Client: How does an antibody grip a helical surface where greasy side chains lie among charged ones? My target is a GTP-binding protein from Alphaproteobacteria, possibly just one domain.

Target: MSHKPHDLAVEFPNDVDLLHSLKGKGHFSALADRYAEVNHTIMRIEAELDAASDERLEELKKERLSLLDRIGEVLREARHVAN

Starting Fv: VH: EVQLVESGGGLVQPGGSLRLSCAASGFTLNDLIINWVRQAPGKGLEWVGEILIFYKFQTTHYAESVKGRFTISRDDSKNSLYLQMNSLKTEDTAVYYCAREPLWFFLSPSDGNAFDPWGQGTTVTVSS VL: DIVMTQTPLSLSVTPGQPASISCKSSQSLEDFLGKTHLNWVLQKPGQSPQRLIYEVSNRDSGVPDRFSGSGSGTDFTLKISRVEAEDVGVYYCMQSLNPLTFGQGTKLEIK

Computed backbone of the complex, before any changes:
Amino acid sequence: MSHKPHDLAVEFPNDVDLLHSLKGKGHFSALADRYAEVNHTIMRIEAELDAASDERLEELKKERLSLLDRIGEVLREARHVAN
Amino acid sequence: EVQLVESGGGLVQPGGSLRLSCAASGFTLNDLIINWVRQAPGKGLEWVGEILIFYKFQTTHYAESVKGRFTISRDDSKNSLYLQMNSLKTEDTAVYYCAREPLWFFLSPSDGNAFDPWGQGTTVTVSS
Amino acid sequence: DIVMTQTPLSLSVTPGQPASISCKSSQSLEDFLGKTHLNWVLQKPGQSPQRLIYEVSNRDSGVPDRFSGSGSGTDFTLKISRVEAEDVGVYYCMQSLNPLTFGQGTKLEIK
Repeated sequence: MSHKPHDLAVEFPNDVDLLHSLKGKGHFSALADRYAEVNHTIMRIEAELDAASDERLEELKKERLSLLDRIGEVLREARHVAN
Repeated sequence: EVQLVESGGGLVQPGGSLRLSCAASGFTLNDLIINWVRQAPGKGLEWVGEILIFYKFQTTHYAESVKGRFTISRDDSKNSLYLQMNSLKTEDTAVYYCAREPLWFFLSPSDGNAFDPWGQGTTVTVSS
Repeated sequence: DIVMTQTPLSLSVTPGQPASISCKSSQSLEDFLGKTHLNWVLQKPGQSPQRLIYEVSNRDSGVPDRFSGSGSGTDFTLKISRVEAEDVGVYYCMQSLNPLTFGQGTKLEIK
């Protein structure tokens, strides 16, 4: 599997089927798409393919973390029903 | 007090343009959705578009009847949104409301319930 | 788009009597979390719309308990156990799954 670092499937390996089923649907998918975009932008900056200030990179990492935390809350709530 | 206040309505000729404002007070425009909804004279409620705002991210969606003509934008310094309406038609005549929607529907009922507040509306008349 | 159909479109009720409004959606309003995105909104004469009920049956703060919502799947009902003069206006069902769509409205008048 060639998943990239910080991909949602890497961060939530037990929820891959749920993540896939939500793709392109509703407001949840808008945040998941934004996460992928932010993660891709960070990866390009860290690989020196795009320029960015330290402040810009820090803000992107804060956004990625905020998205990750909120997406995680939704996924845990969706799975909590089985427990 | 939590409020949304619309403004900028008026009389405009077909083909003209108008910009509506939606000013929020008592809360910040973040981690939420703001909907624009309109009501033609004597008619029911019709969705116009939305802006989803999370942290520094925003995205917009529009009803097919207004897509390409209407644009929602945001001014953080004024805690406000704008609805830019171009190429106006007589069928765009309506009272325009903005209404807050929570971003995450799994939140408990006490967490600021869907579609509250609604603004008081601003009237747009498109007529020759 | 999800089509919302209300019946009746007009209702004239003697004060103190019950009223019932039906709303049907063209598809399920349930999301992946099991929540059903059916809302009821009231627009009193000369006023902005105001929220009454969210997630089928939850009353908003300050809404009297004579208002109740019920339903499942695609069939939903708003009931007023005893209509009062302040209840006049137009009632809309609204789905918020995506994008928003509204029923045609039910005008409630006092007979």

Consultant: It has to cover hydrophobic surface without burying charges that lack a partner. The binding effects and structures I describe are computed estimates, which experiments would have to confirm. Numbering runs sequentially along each chain.

Client: What happens with VL E30L and D31N?

Consultant: Predicted affinity decreases sharply, so the starting design remains the incumbent, our best so far. Neither CDR-L1 carboxylate holds a steady contact with the target, and the candidate cannot be placed reliably, leaving the loss unexplained.

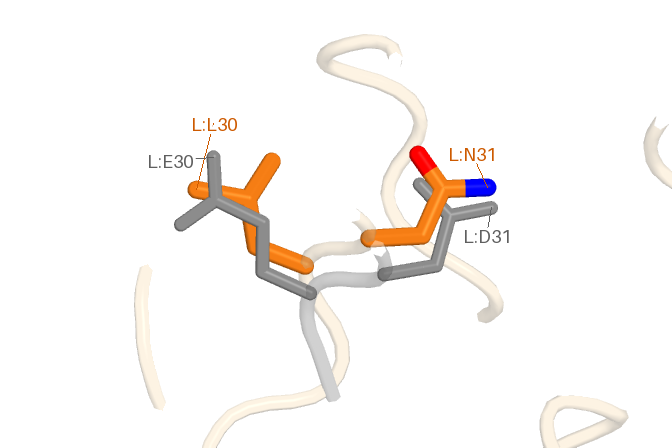
VL E30L and D31N on the earlier pose, with old side chains gray and new ones orange; target residues, blue elsewhere, are too distant to draw. In every panel, a dashed line is a polar contact in that particular model; the description keeps to bonds found in a majority of the models.

Client: And VH I33V?

Consultant: Predicted binding is stronger, and this becomes the incumbent. Valine keeps the CDR-H1 contact with target His27, which VH Leu103 now also reaches. Trimming a methyl group may let the loops settle around that ring.

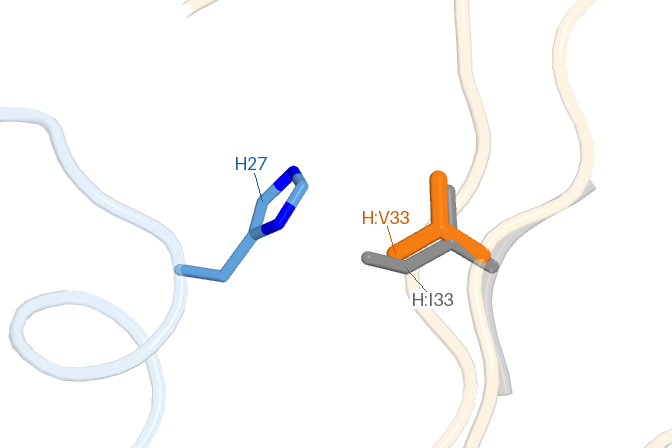
VH I33V beside target His27.

Client: What about VH L52M with VL F32A and L33M?

Consultant: Predicted affinity decreases. VH Met52 adds target Ala30 and Leu31 to its His27 contact, and VL Met33 adds target Leu22 to Glu77 and Ala78. But where VL Phe32 covers target Leu22, Phe28, Val74 and Ala78, alanine meets Ser21 and Lys25 instead. VH Phe57 and Phe106 also lose hydrophobic contacts. The missing ring may outweigh the methionines' reach, though the mutations aren't separated.

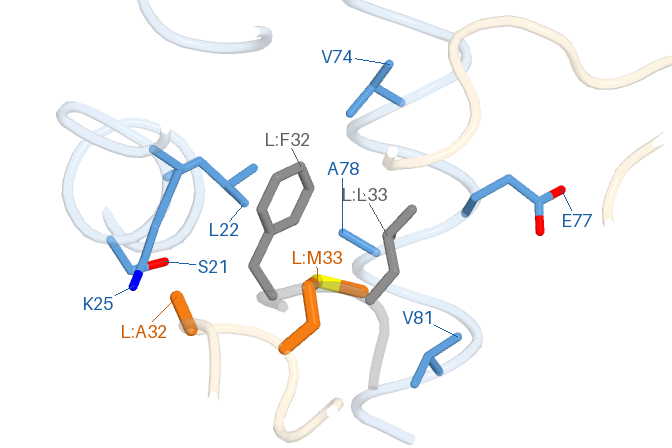
VL L33M and F32A near target Ser21, Leu22, Lys25, Val74, Glu77 and Ala78.

Client: How do VH F54L and F106V fare?

Consultant: Predicted binding is far weaker, with no dependable pose. In the incumbent, both rings lie against target Leu31 and Arg70, with VH Phe54 extending to target Ser66 and Leu67, and VH Phe106 to target Val74. Smaller branched side chains probably cannot span that surface.

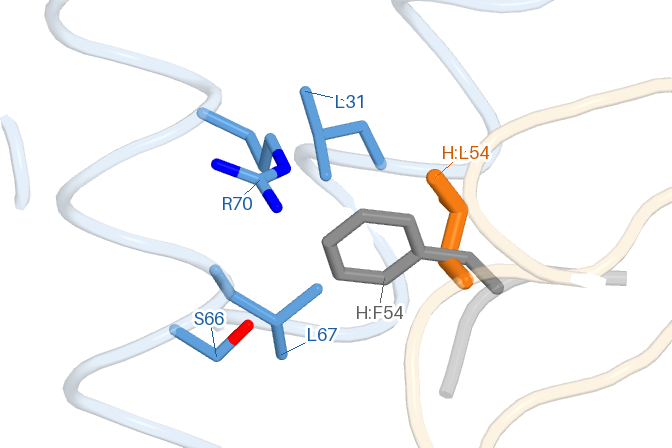
VH F54L among target Leu31, Ser66, Leu67 and Arg70.

Client: And VH F106W alone?

Consultant: It weakens predicted binding. Tryptophan retains target Val74 but loses Leu31 and Arg70, while VL Asn98 picks up target Gly26. The larger ring seems to fit this CDR-H3 position less well.

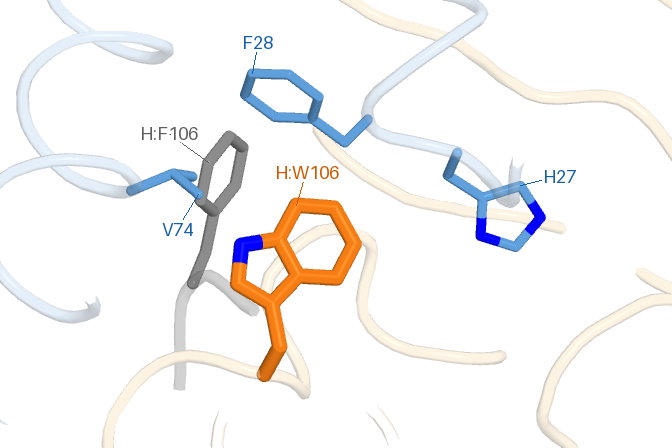
VH F106W with target His27, Phe28 and Val74, the old binder overlaid on the new pose.

Client: What do VH Y55R and K56R do?

Consultant: They greatly decrease predicted affinity. In the incumbent's CDR-H2, Tyr55 hydrogen-bonds to target Glu59 and rests against Glu63, while VH Lys56 forms a salt bridge with that same Glu59. Arginines look complementary to this acidic patch, but no reliable pose emerges, so matching charge is apparently not enough.

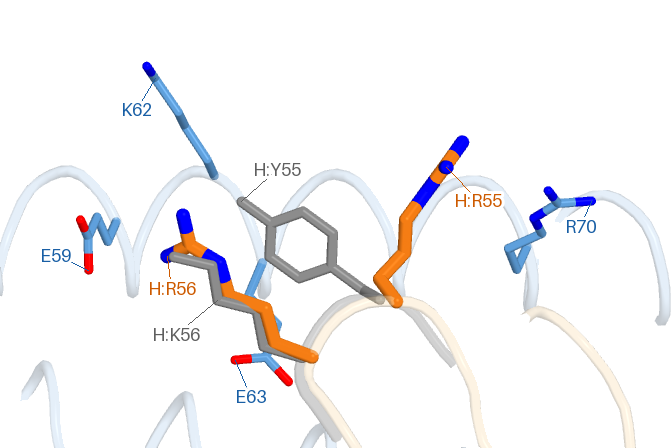
VH Y55R and K56R near target Glu59, Lys62, Glu63 and Arg70.

Client: What about VH Y55D?

Consultant: Predicted affinity is essentially unchanged, and the incumbent stays. Aspartate gives up target Glu59 and Glu63 and only grazes Ser66. That suggests the tyrosine's hydrogen bond adds little, perhaps because water serves equally well.

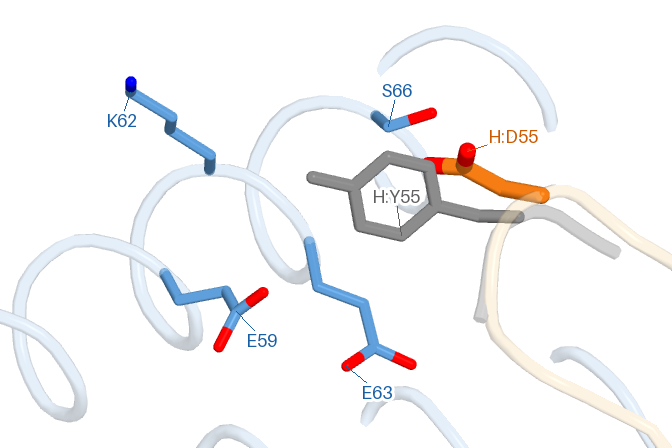
VH Y55D with target Glu59, Lys62, Glu63 and Ser66.

Client: Suppose the candidate has VH F57D and F106Q, plus VL G34M.

Consultant: Its predicted binding is much weaker, and its placement is uncertain. Polar groups replace VH Phe57, which covers target Leu31 and Arg34, and VH Phe106, which shares that leucine. Methionine also adds bulk where VL Gly34 skims target Val81. Any of these could contribute.

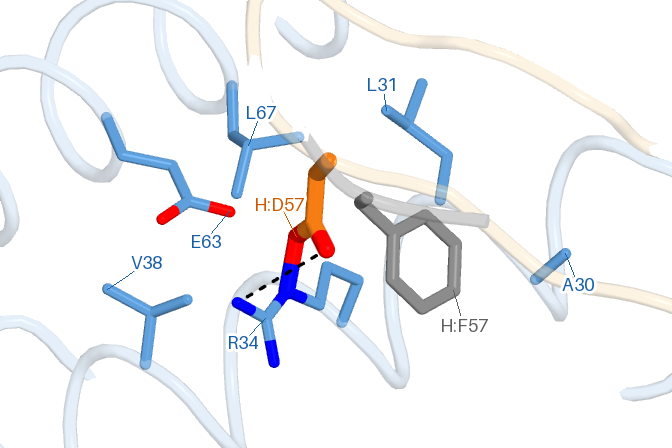
VH F57D near target Ala30, Leu31, Arg34 and Leu67.

Client: And VH V33N with E101N?

Consultant: There is a large decrease in predicted affinity. In the incumbent, VH Val33 sits against target His27 and VH Glu101 just brushes it. Swapping a hydrophobic group and a charge for amides may disturb the histidine's surroundings, but there is no trustworthy pose to check.

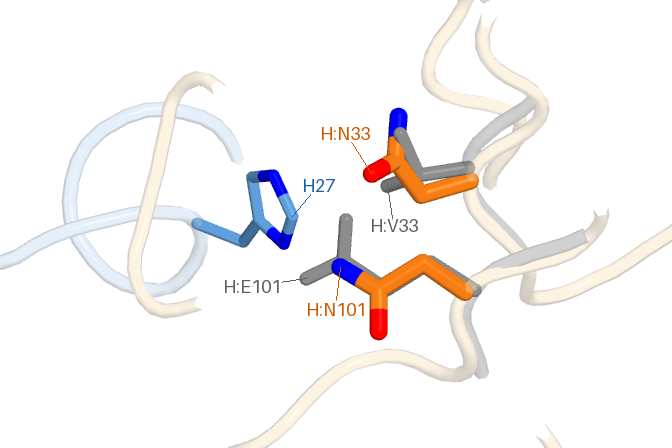
VH V33N and E101N around target His27.

Client: What comes of VH L103P and F106T?

Consultant: Weaker predicted binding. VH position 103 lets go of target His27, and position 106 of target Leu31, Arg70 and Val74. CDR-H3 appears to rearrange: its Trp104 now hydrogen-bonds to target His27 and meets Phe28, while VH Phe105 reaches target Arg70. These substitutes don't seem to compensate.

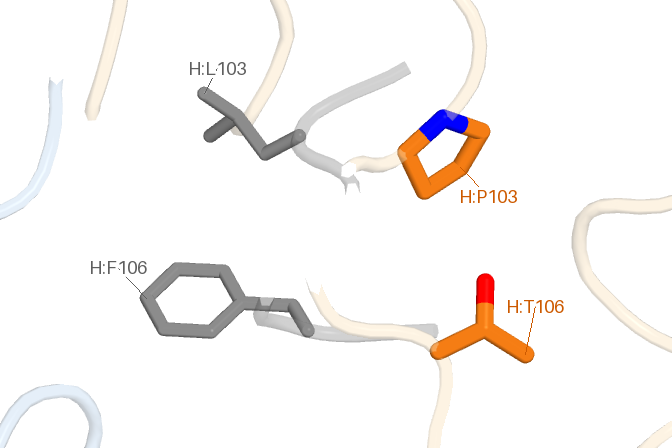
VH F106T and L103P, the old binder overlaid on the new pose, with no target residue in drawing range.

Client: How about VH V33Q with VL F32W?

Consultant: Predicted affinity decreases steeply, and the complex has no clear arrangement. Both mutations add bulk, one beside target His27, the other at the patch around target Leu22 and Phe28. Crowding at either is plausible.

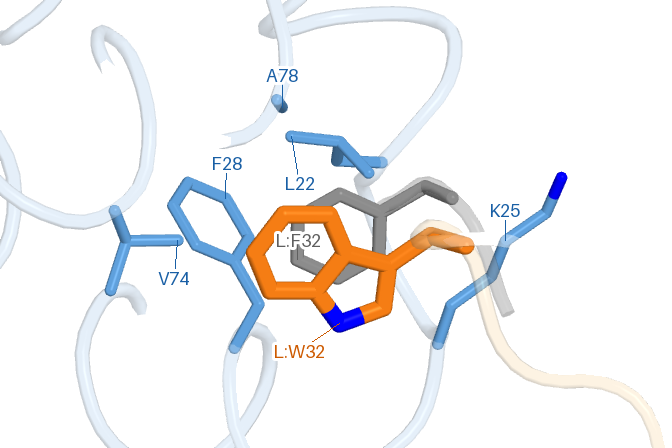
VL F32W among target Leu22, Lys25, Phe28, Val74 and Ala78.

Client: And VH F54Y with VL F32I?

Consultant: This pair is predicted to bind more weakly. VH Tyr54 keeps target Leu31, Leu67 and Arg70 and hydrogen-bonds to the Ser66 backbone, but VL Ile32 retains only target Leu22. Although some new contacts form elsewhere, the salt bridge from VH Asp31 to target Arg70 disappears, as do VH Tyr55's hydrogen bond and VH Phe106's contact with target Val74. Reduced hydrophobic coverage may be the cost, though neither mutation is isolated.

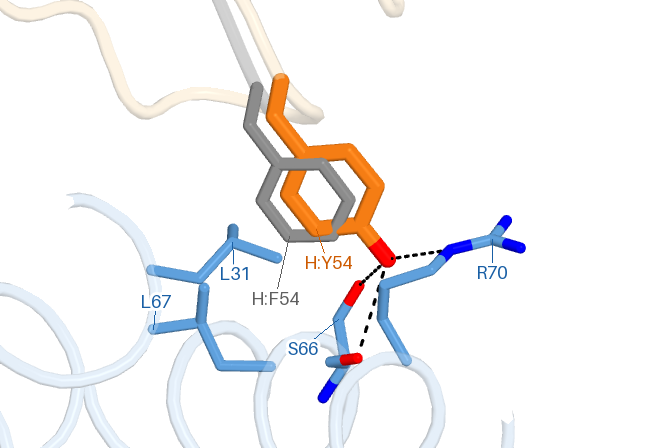
VH F54Y with target Leu31, Ser66, Leu67 and Arg70.

Client: What about VH Q58S and S108N with VL N98D?

Consultant: Predicted affinity increases, and all three join VH I33V in the incumbent. None of these positions touches the target steadily before or after, so contacts don't explain the gain.

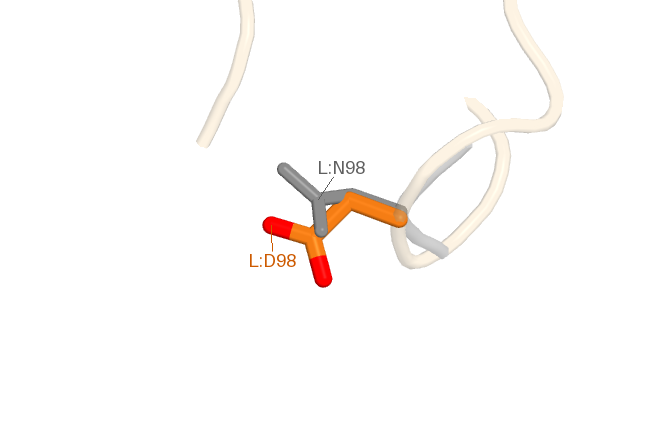
VL N98D, with no target residue close enough to draw.

Client: How does VH F106Y do on that background?

Consultant: Predicted binding becomes weaker. Tyrosine leaves target Leu31, Arg70 and Val74 and merely brushes Glu77. VH Phe105 also loses target His27 and Phe28, while VH Trp104 gains target Val74. The hydroxyl may be costly to bury, displacing the loop.

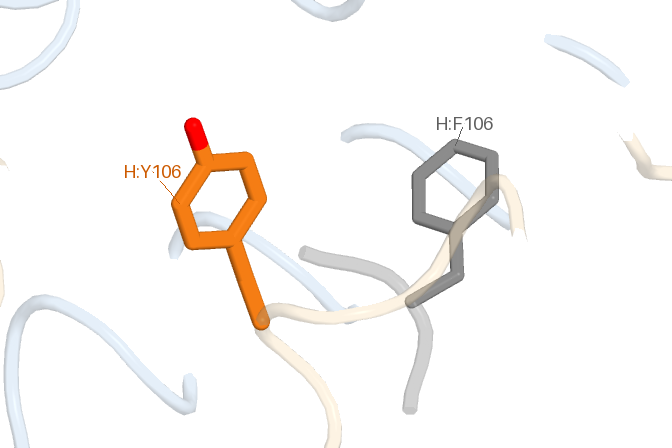
VH F106Y, the old binder overlaid on the new pose, with no target residue near enough to show.

Client: And VH D116E with VL E30L?

Consultant: Predicted binding is stronger, so both enter the incumbent. Neither position has a lasting target contact in either form, and the reason is unclear. VL E30L is evidently tolerated here, which hints that its earlier poor showing reflects VL D31N, that pairing or the different background.

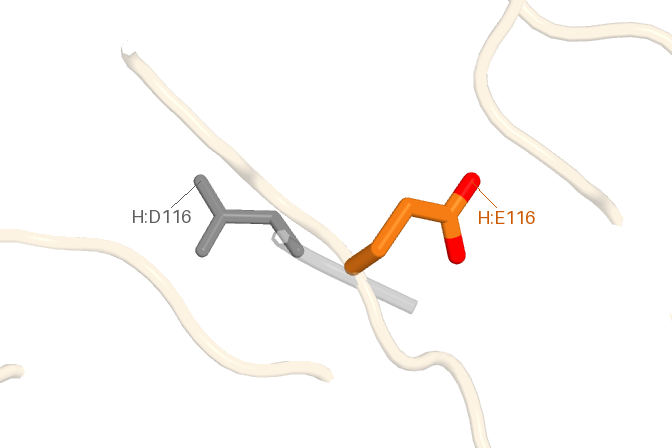
VH D116E, with no target residue in drawing range.

Client: What happens with VH F105Y and F106V?

Consultant: Predicted affinity decreases. VH Phe105 nestles among target His27, Phe28, Leu31 and Val74, whereas tyrosine finds no steady partner. VH Val106 trades the phenylalanine's contacts for target Glu77. VH Trp104 takes over much of the vacated patch, but is apparently a poorer substitute.

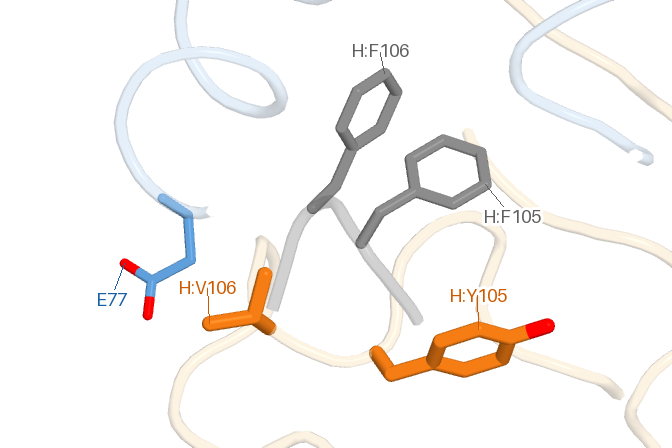
VH F106V and F105Y with target Glu77, the old binder overlaid on the new pose.

Client: And VH F57G with E101T?

Consultant: Predicted binding is far weaker. Glycine has no side chain to cover target Leu31 and only grazes Arg34 and Glu63, while VH Thr101 loses the faint touch on target His27. VH Phe54 also shifts from target Arg70 to Arg34. The deleted ring may help position CDR-H2, though either mutation could matter.

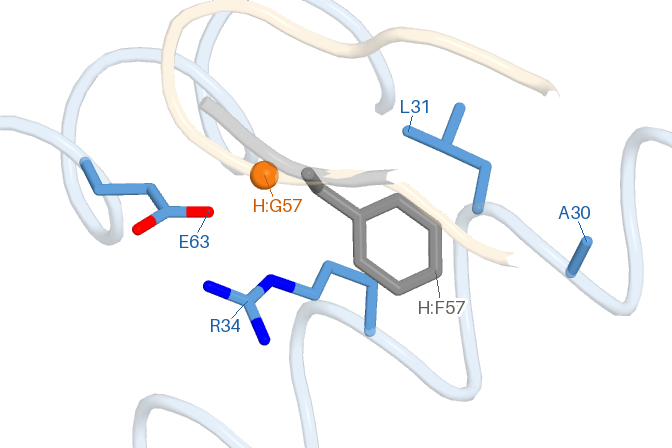
VH F57G near target Ala30, Leu31, Arg34 and Glu63.

Client: Which design comes out best overall?

Consultant: The incumbent carrying VH I33V, Q58S, S108N and D116E with VL E30L and N98D. Its predicted binding is far stronger than the starting design's, with moderate confidence in the modelled interface.

Final Fv: VH: EVQLVESGGGLVQPGGSLRLSCAASGFTLNDLVINWVRQAPGKGLEWVGEILIFYKFSTTHYAESVKGRFTISRDDSKNSLYLQMNSLKTEDTAVYYCAREPLWFFLNPSDGNAFEPWGQGTTVTVSS VL: DIVMTQTPLSLSVTPGQPASISCKSSQSLLDFLGKTHLNWVLQKPGQSPQRLIYEVSNRDSGVPDRFSGSGSGTDFTLKISRVEAEDVGVYYCMQSLDPLTFGQGTKLEIK

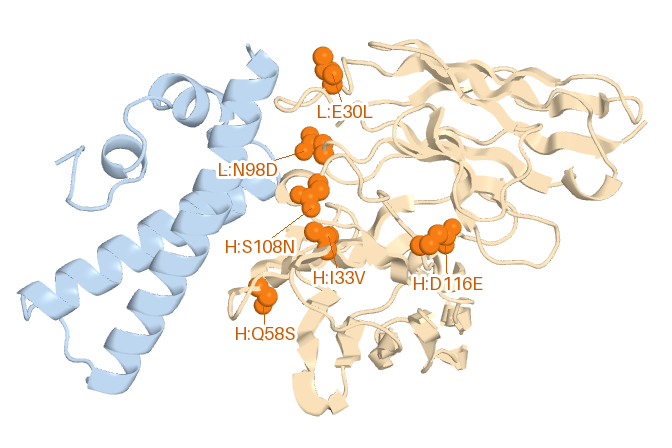
The final complex, target pale blue and binder pale orange, with side chains that differ from the start as orange spheres.

Client: So what does this target want from a binder?

Consultant: The predictions favor phenylalanines over its hydrophobic surface. VH Phe54, Phe57, Phe105 and Phe106 surround target Leu31 and between them reach Arg34 and Arg70, whose long chains and flat charged ends suit aromatic rings. VL Phe32 covers target Leu22, Phe28, Val74 and Ala78, with VL Leu33 alongside. The evidence is cleanest at VH 106, where even tyrosine or tryptophan alone weakens predicted binding; the other phenylalanines change only in combinations.

Around target His27, the predictions favor a compact valine at VH 33, accompanied by VH Leu52, Leu103 and a hydrogen bond from VH Glu50. VH Tyr55 looks replaceable, and positions outside the contact surface can increase predicted affinity for unclear reasons. The changes to avoid, on these predictions, are shrinking, enlarging or adding polarity to the phenylalanines, pairing arginines at VH 55 and 56, and possibly placing an amide at VH 33.